Interviewer: The target is small ribosomal subunit protein bS6 from an unclassified Actinomycetota bacterium.

Target sequence: MNSYELVLILRTDVADEERTAVLERTKEIITGDKGAIVKIDEWGKRRLAYEIKDALDGVYYILYFEATVKTLDEVTRVLGITDNVLRFMPIRHERPFGALQPAAATASGAEQA

Starting minibinder: SRPALLLAFSRELRELIVAFDETAADAREQGDRAGLERQSRRYLGKMEAVRDRMERALPGSPTAASIYNALKNFLEETIRPAFAQ

Predicted structure:
């Protein structure tokens, strides 16, 4: 079981529901195999430095999750064949992601300065 | 804490990549190839400055090195095709 940060860039020229479907599919793969979603940050629509699959902008998401390497491999495989996905990159962190707990009040002062 | 520090550095590196995308898109839209080259060098330098801070804060950390290398590679794979067009 590892902690992963996933940079995910999706097409802007599809309906919101289609982007949501990609996110939901990704979450299903993770949670369906003993994983857990810790947080999803939505950075919004941003311009790209170069054209990817005829797109000049993309919608940026950062997913933080706990999963096995096998689960990450399946996420990578599925994202790699999904037309609405422009780019993605997983980044392995140290377990656990406890410091990301969305319960903001876990006393922001208790974990760091 | 070390996990919090690693996440903060990762976020900082990601923010640099996003900022580069915006400035590179501006340069390309204006046909400013010299500007694109300048911004590429500038942002690679900014990444290296973050790496130096990561090394000081987390000396010899394999995880910190792996995070830096992944995000630097992501930026380099952005720069390369931006010039190739």
């Amino acid at each position: 079981m590892n902690s992963y940060e996933l940079v995910l860039i999706l097409r802007t020229d599809v309906a919101d529901e289609e982007r949501t479907a990609v996110l939901e599919r990704t979450k299903e793969i993770i949670t369906g195999d003993k994983g857990a979603i810790v947080k999803i940050d939505e950075w919004g629509k941003r311009r790209l430095a170069y054209e990817i699959k005829d797109a000049l902008d993309g919608v940026y998401y950062i997913l933080y999750f706990e999963a096995t390497v096998k689960t990450l491999d399946e996420v990578t495989r599925v994202l790699g064949i999904t037309d609405n996905v422009l780019r993605f990159m997983p980044i392995r962190h140290e377990r656990p992601f406890g410091a990301l707990q969305p319960a903001a009040a876990t006393a922001s002062g208790a974990e760091q300065a | 804490s070390r996990p919090a520090l690693l996440l903060a550095f990762s976020r900082e590196l990601r923010e640099l990549i996003v900022a580069f995308d915006e400035t590179a898109a501006d340069a390309r839209e204006q046909g400013d190839r010299a500007g694109l080259e300048r911004q590429s060098r500038r942002y690679l330098g900014k990444m290296e400055a973050v790496r130096d801070r990561m090394e000081r804060a987390l000396p010899g950390s394999p995880t910190a090195a792996s995070i830096y290398n992944a995000l630097k590679n992501f930026l380099e794979e952005t720069i390369r095709p931006a010039f190739a067009q």

Designer: Every structure and binding outcome here is predicted, not measured.

Interviewer: The first trial puts P3Q into the binder's first helix. Is predicted binding weaker or stronger?

Designer: Weaker. Pro3 only grazes target Pro96, while glutamine hydrogen-bonds to that residue's backbone and leans on Phe97. However, binder Arg2 and Leu6 stop packing against target Glu94, and binder Arg14 against target Glu5, which may outweigh the gain. The starting design remains the template, the best so far and the basis for the next trial.

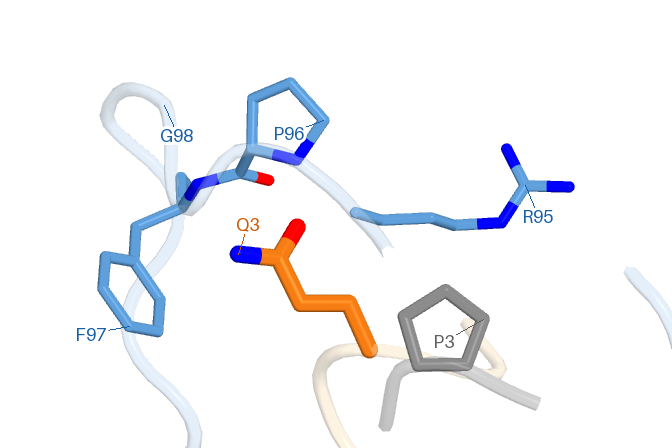
P3Q near target Pro96 and Phe97, with the old side chain gray, the new one orange and target residues blue. Only one of the repeated predictions is pictured each time, with dashes for its possible hydrogen bonds; only those that persist from model to model count as bonds in the text.

Interviewer: Is modelled binding up, down or flat after L7Q, in the same helix?

Designer: Far down. Leucine nestles among target Tyr64, His93, Phe97 and Leu100, whereas glutamine just brushes Phe97 and Gly98. Binder Arg2 also loses its salt bridge to target Glu94. This end of the helix seems to lose an anchor without finding another.

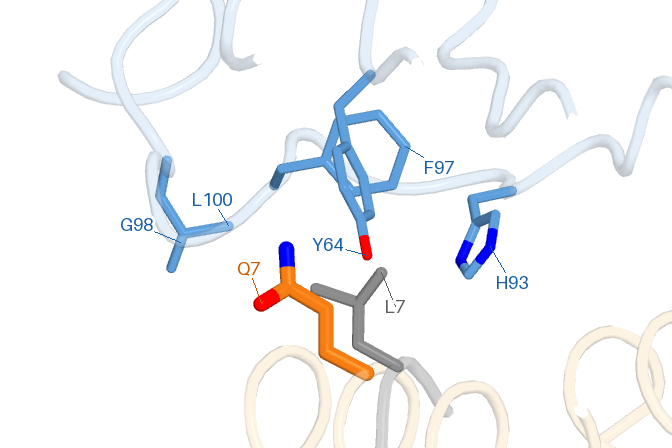
L7Q with target Tyr64, His93, Phe97 and Leu100.

Interviewer: Is it true that P3Q together with F74W, in the third helix, would leave predicted binding unaffected?

Designer: Yes, essentially. Phe74 lies against target Arg87 and Met89, and the larger tryptophan also reaches Val7, Ile9 and Phe88. Gln3 now bonds to the backbone of target Arg95, but binder Arg2 and Leu6 lose Glu94, with Arg2 ending up near the like-charged Arg95. Gains and losses may cancel, and neither mutation is kept.

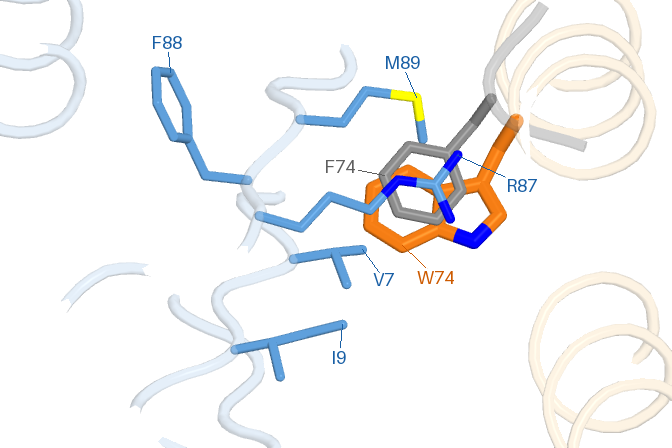
F74W with target Val7, Ile9, Arg87, Phe88 and Met89.

Interviewer: Would L6V, in the first helix, be expected to compromise the binder's hold?

Designer: Yes, severely. Leucine rests on target Glu94, but the shorter valine makes no lasting contact, and binder Arg2 loses its salt bridge there too. Valine's shorter reach and poorer fit in helices could both contribute.

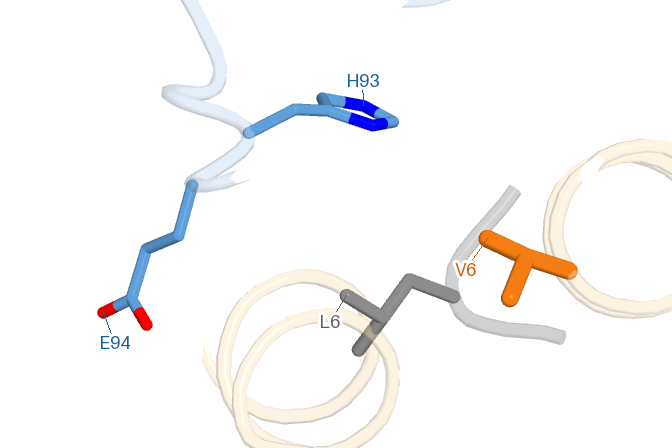
L6V beside target His93 and Glu94.

Interviewer: True or false: with T63V and F74W, both in the third helix, the binder is predicted to bind less tightly than the template.

Designer: False; more tightly. Val63 gives up threonine's hydrogen bond to target Glu94 but still packs against it and His93. Trp74 again spreads across the target's strands to Val7, Ile9 and Phe88, retaining the backbone bond to Arg87. Extra nonpolar burial is a plausible cause, though neither mutation is tested alone. Both enter the template.

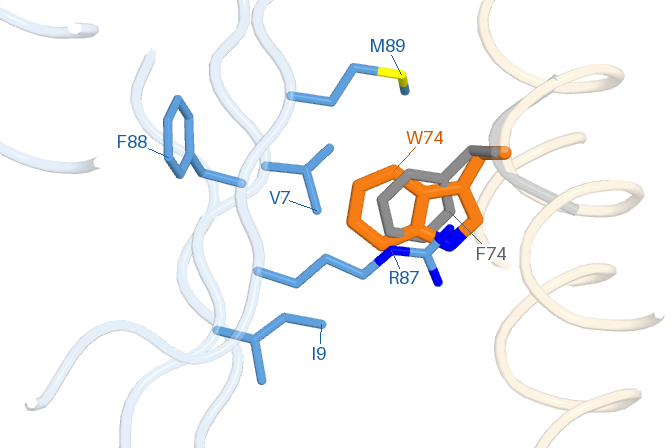
F74W against target Val7, Ile9, Arg87, Phe88 and Met89.

Interviewer: With E22Y, in the first helix, is the modelled binding weaker or stronger?

Designer: Much weaker. Glutamate holds target Arg47 through a salt bridge, a bond to its backbone and packing. Tyrosine keeps only the packing, and binder Trp74 loses its bond to target Arg87. Charge and hydrogen bonding appear to matter more here than bulk.

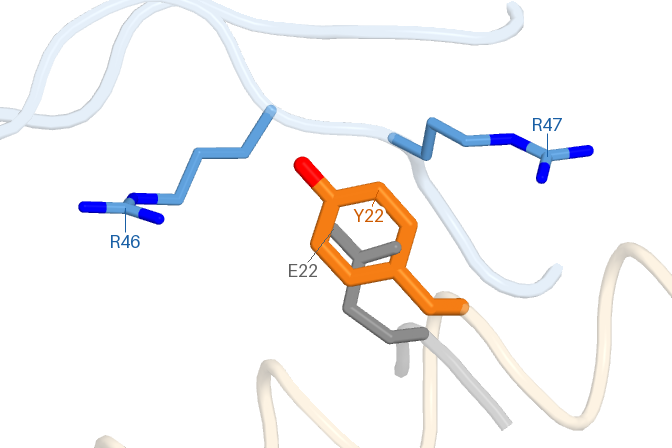
E22Y beside target Arg46 and Arg47.

Interviewer: Up, down or flat for R2Y with A4V, at the start of that helix?

Designer: Sharply down, in the prediction. Tyr2 lies against target Arg95, abandoning arginine's salt bridge with Glu94, and binder Leu6 also leaves Glu94. Ala4 hardly meets target Glu111, and valine has no stable partner. I suspect the lost salt bridge, but the mutations come as a pair.

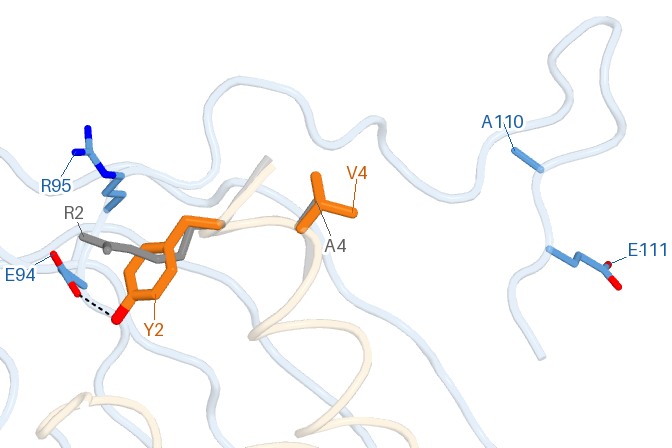
R2Y and A4V with target Glu94, Arg95 and Glu111.

Interviewer: Would D26L, further along the helix, leave the expected binding unaffected?

Designer: Yes, about unchanged. Aspartate's salt bridge to target Arg47 gives way to leucine packing on the same residue. Binder Glu22 and Glu29 still pair with that arginine, which may make another acid dispensable. The template stays as it is.

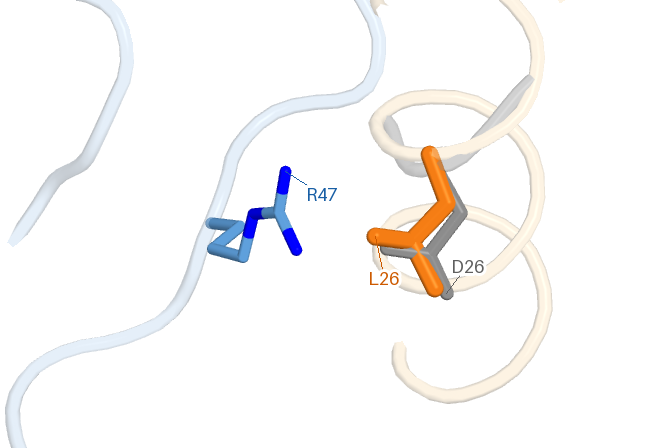
D26L beside target Arg47.

Interviewer: Would A4V with L7R likely compromise the hold?

Designer: Unlikely; the predicted hold stays about the same, so neither is adopted. Val4 again lacks a partner. Arg7 loses target His93 and Leu100 but, unlike glutamine, still packs on Tyr64 and Phe97, perhaps using its long hydrocarbon stem in leucine's place.

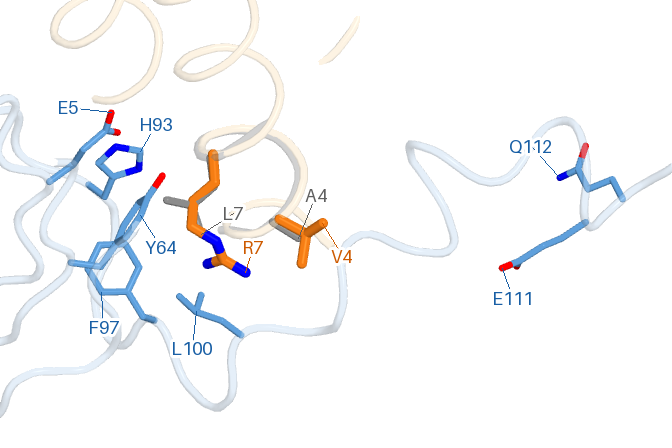
L7R and A4V with target Tyr64, His93, Phe97, Leu100 and Glu111.

Interviewer: True or false: W74V, in the third helix, lowers the computed affinity.

Designer: True, and by a lot. The variant cannot be placed confidently on the target, so I can't describe its contacts. Valine is presumably too small to cover the patch that tryptophan spans, from target Val7 and Ile9 across to Met89.

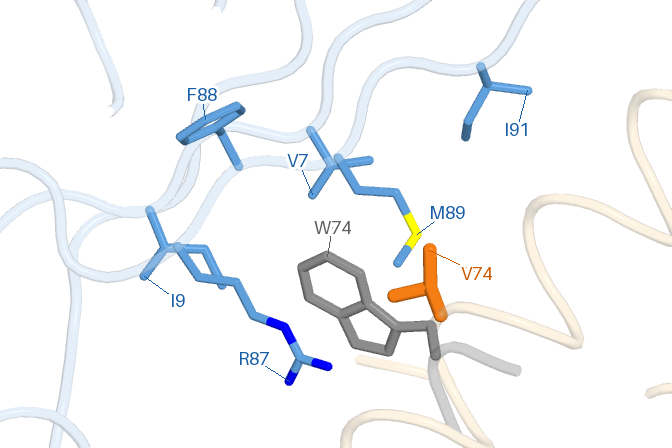
W74V with target Val7, Ile9, Arg87, Phe88 and Met89.

Interviewer: Is the binder with L7E predicted to be weaker or stronger?

Designer: Neither, so leucine stays. Glutamate gives up target His93, Phe97 and Leu100, but packs against and hydrogen-bonds to Tyr64 and forms a salt bridge with Lys39. It sits near the like-charged target Asp41, which now pairs with binder Arg11. Leucine, arginine and glutamate all touch Tyr64 while glutamine does not, so that contact may matter more than being nonpolar.

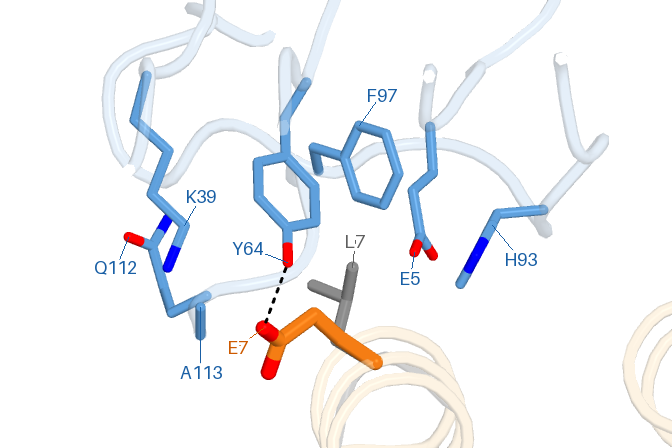
L7E with target Lys39, Tyr64, His93 and Phe97.

Interviewer: Does L71Y, in the third helix, send predicted binding up or down, or leave it flat?

Designer: Up. Tyrosine preserves leucine's packing on target Met89 and Ile91, extends to Val7 and hydrogen-bonds to Glu5. Binder Arg14 stops packing on Glu5 and Val7 but retains its salt bridge. A ring tipped with a hydroxyl seems well suited to a nonpolar patch with an acid at its edge. L71Y joins the template.

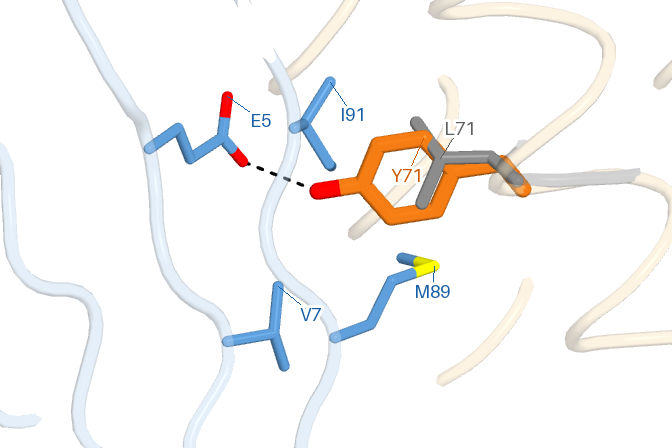
L71Y with target Glu5, Val7, Met89 and Ile91.

Interviewer: Is it true that R14L, in the first helix, would make no difference to modelled binding?

Designer: Essentially, yes. Arginine's salt bridge to target Glu5 and hydrogen bond to Tyr64 disappear, but leucine still packs on Trp43 and Ile62 and picks up Val7, which binder Trp74 loses. Nonpolar contact apparently makes up for the polar bonds. The template keeps arginine.

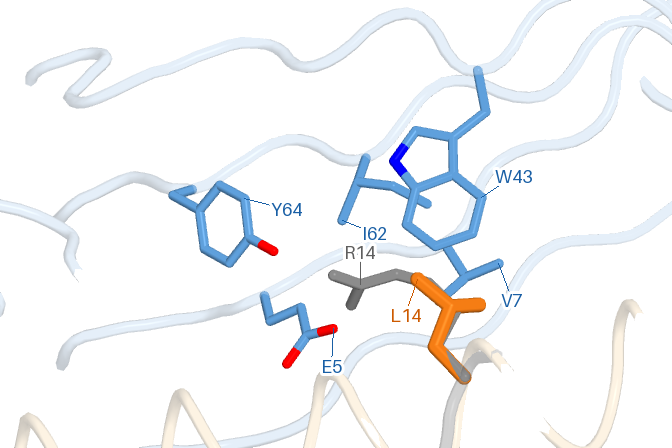
R14L with target Glu5, Val7, Trp43, Ile62 and Tyr64.

Interviewer: Would D21S in the first helix, with E37A in the second, be expected to loosen the hold?

Designer: Yes, it likely would. Serine stays against target Leu48 and Ala49 but lacks aspartate's hydrogen bond to Tyr60. Binder Glu22 also loses its salt bridge to target Arg47, although binder Glu77 gains one with Arg87. Position 37 has no lasting target contact either way, which points toward D21S without ruling out an effect on the binder's fold.

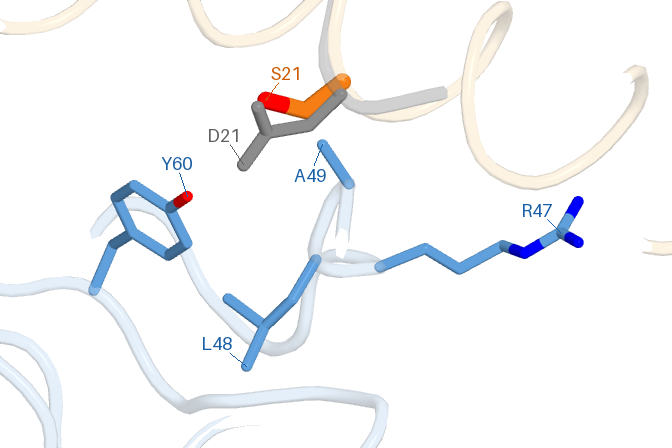
D21S with target Arg47, Leu48, Ala49 and Tyr60.

Interviewer: True or false: D21Y with Q85I, at the binder's C-terminus, is predicted to bind less tightly than the template.

Designer: True, far less, and no reliable bound arrangement emerges. Tyrosine may crowd the spot where Asp21 bonds to target Tyr60, while isoleucine's side chain cannot reproduce Gln85's bond to the backbone of target Glu51. Either or both could be responsible.

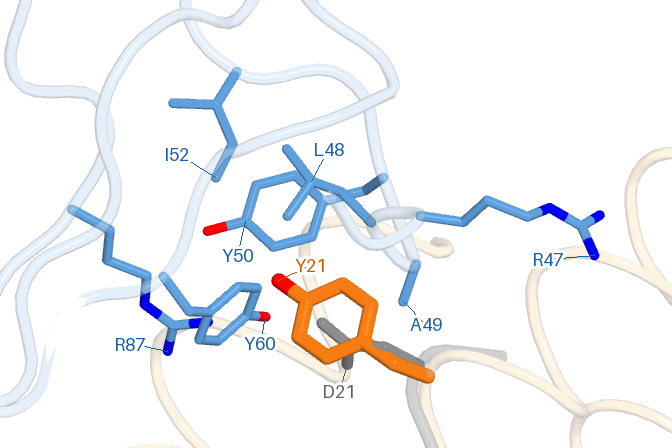
D21Y laid onto the template's pose, with target Leu48, Ala49, Tyr50 and Tyr60.

Interviewer: What about A25V, in the first helix: weaker or stronger?

Designer: Weaker, by prediction. Both side chains touch target Arg47, but with valine, binder Val18, Asp21 and Glu22 lose their packing on target Tyr60, Leu48 and Arg47, respectively. The branched side chain may prop the helix away from the target.

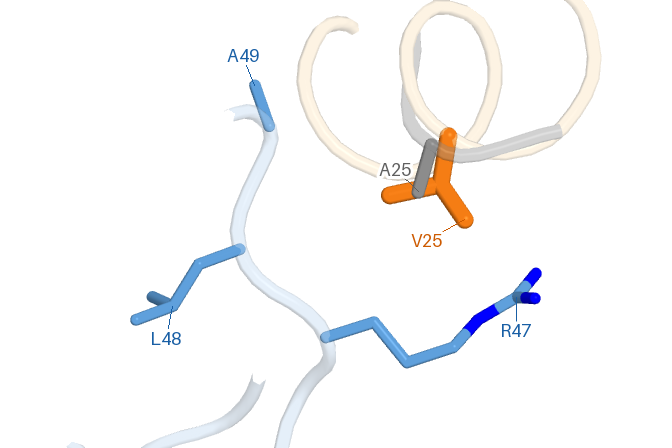
A25V with target Arg47, Leu48 and Ala49.

Interviewer: Is computed binding up, down or flat after R11T with E15L, in the same helix?

Designer: Flat, and neither is carried forward. Both positions lie against target Trp43 before and after, so their charges seem unnecessary, at least when removed together.

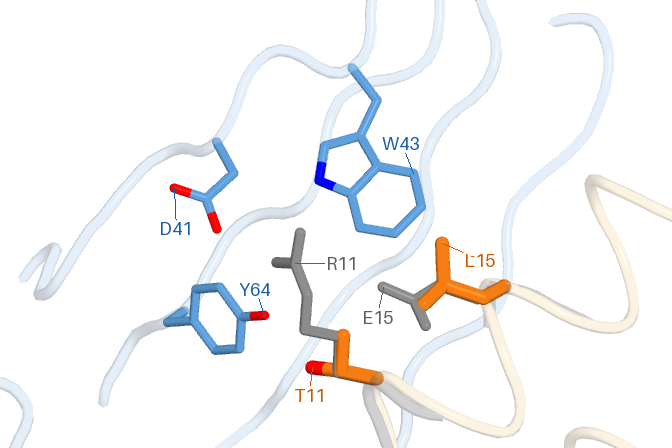
R11T and E15L with target Asp41, Trp43 and Tyr64.

Interviewer: Is it true that R14E with A25R would leave predicted binding unaffected?

Designer: No, it would drop steeply, with no trustworthy placement on the target. Glu14 would face the like-charged target Glu5, and Arg25 would bring bulk and positive charge against target Arg47. Leucine's result suggests position 14 can spare its positive charge, but a negative one may repel. The two effects can't be separated.

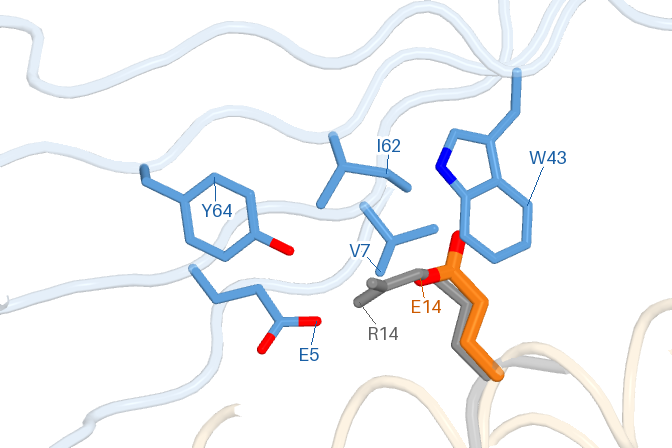
R14E laid onto the template's pose, with target Glu5, Trp43, Ile62 and Tyr64.

Interviewer: Would R11K, with P81D in the third helix, likely compromise the hold?

Designer: Unlikely; it is predicted to stay much the same. Lys11 packs on target Trp43 as arginine does, and Asp81 on target Tyr50 as proline does. Binder Glu77 gains a salt bridge to target Arg87 with no evident benefit, and the template is unchanged.

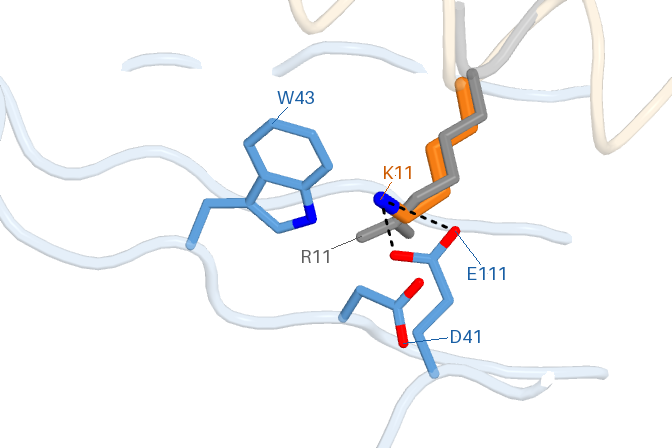
R11K with target Asp41, Trp43 and Glu111.

Interviewer: Which design comes out best overall?

Designer: The one carrying T63V, L71Y and F74W. It is predicted to bind far better than the start, with a confidently modelled interface.

Final sequence: SRPALLLAFSRELRELIVAFDETAADAREQGDRAGLERQSRRYLGKMEAVRDRMERALPGSPVAASIYNAYKNWLEETIRPAFAQ

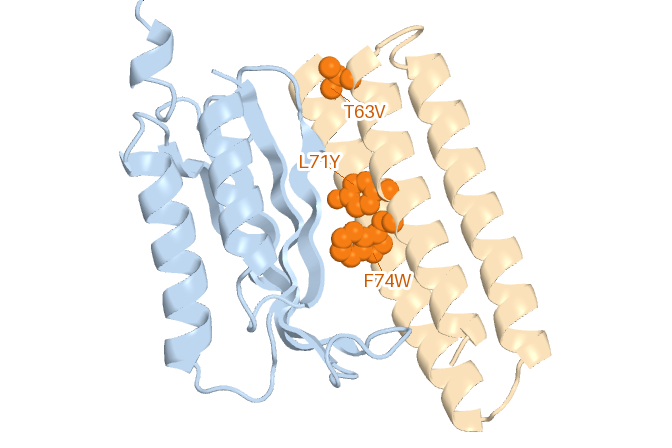
The final complex, with the target pale blue, the binder pale orange and the side chains changed from the start as orange spheres.

Interviewer: So what does this target want from a binder?

Designer: The predictions favor large aromatics on the third helix, over the target's strands: Trp74 covering Val7, Ile9 and Met89, and Tyr71 covering Met89 and Ile91 while bonding to Glu5. Val63 accompanies them, though its own contribution is unresolved.

On the first helix, they favor Arg2 and Leu6 against target Glu94, a residue at 7 that reaches target Tyr64, and arginine or leucine at 14 against target Trp43 and Ile62. Further along, they favor Asp21 bonding to target Tyr60, with Glu22 and a small Ala25 at target Arg47. Binder positions 11, 15, 26 and 81 look tolerant.

They disfavor glutamine at 3 or 7, valine at 6, 25 or 74, and tyrosine at 22. Less certainly, since the evidence comes from paired mutations, they argue against replacing Arg2 or Asp21, or setting like charges opposite target Glu5 and Arg47.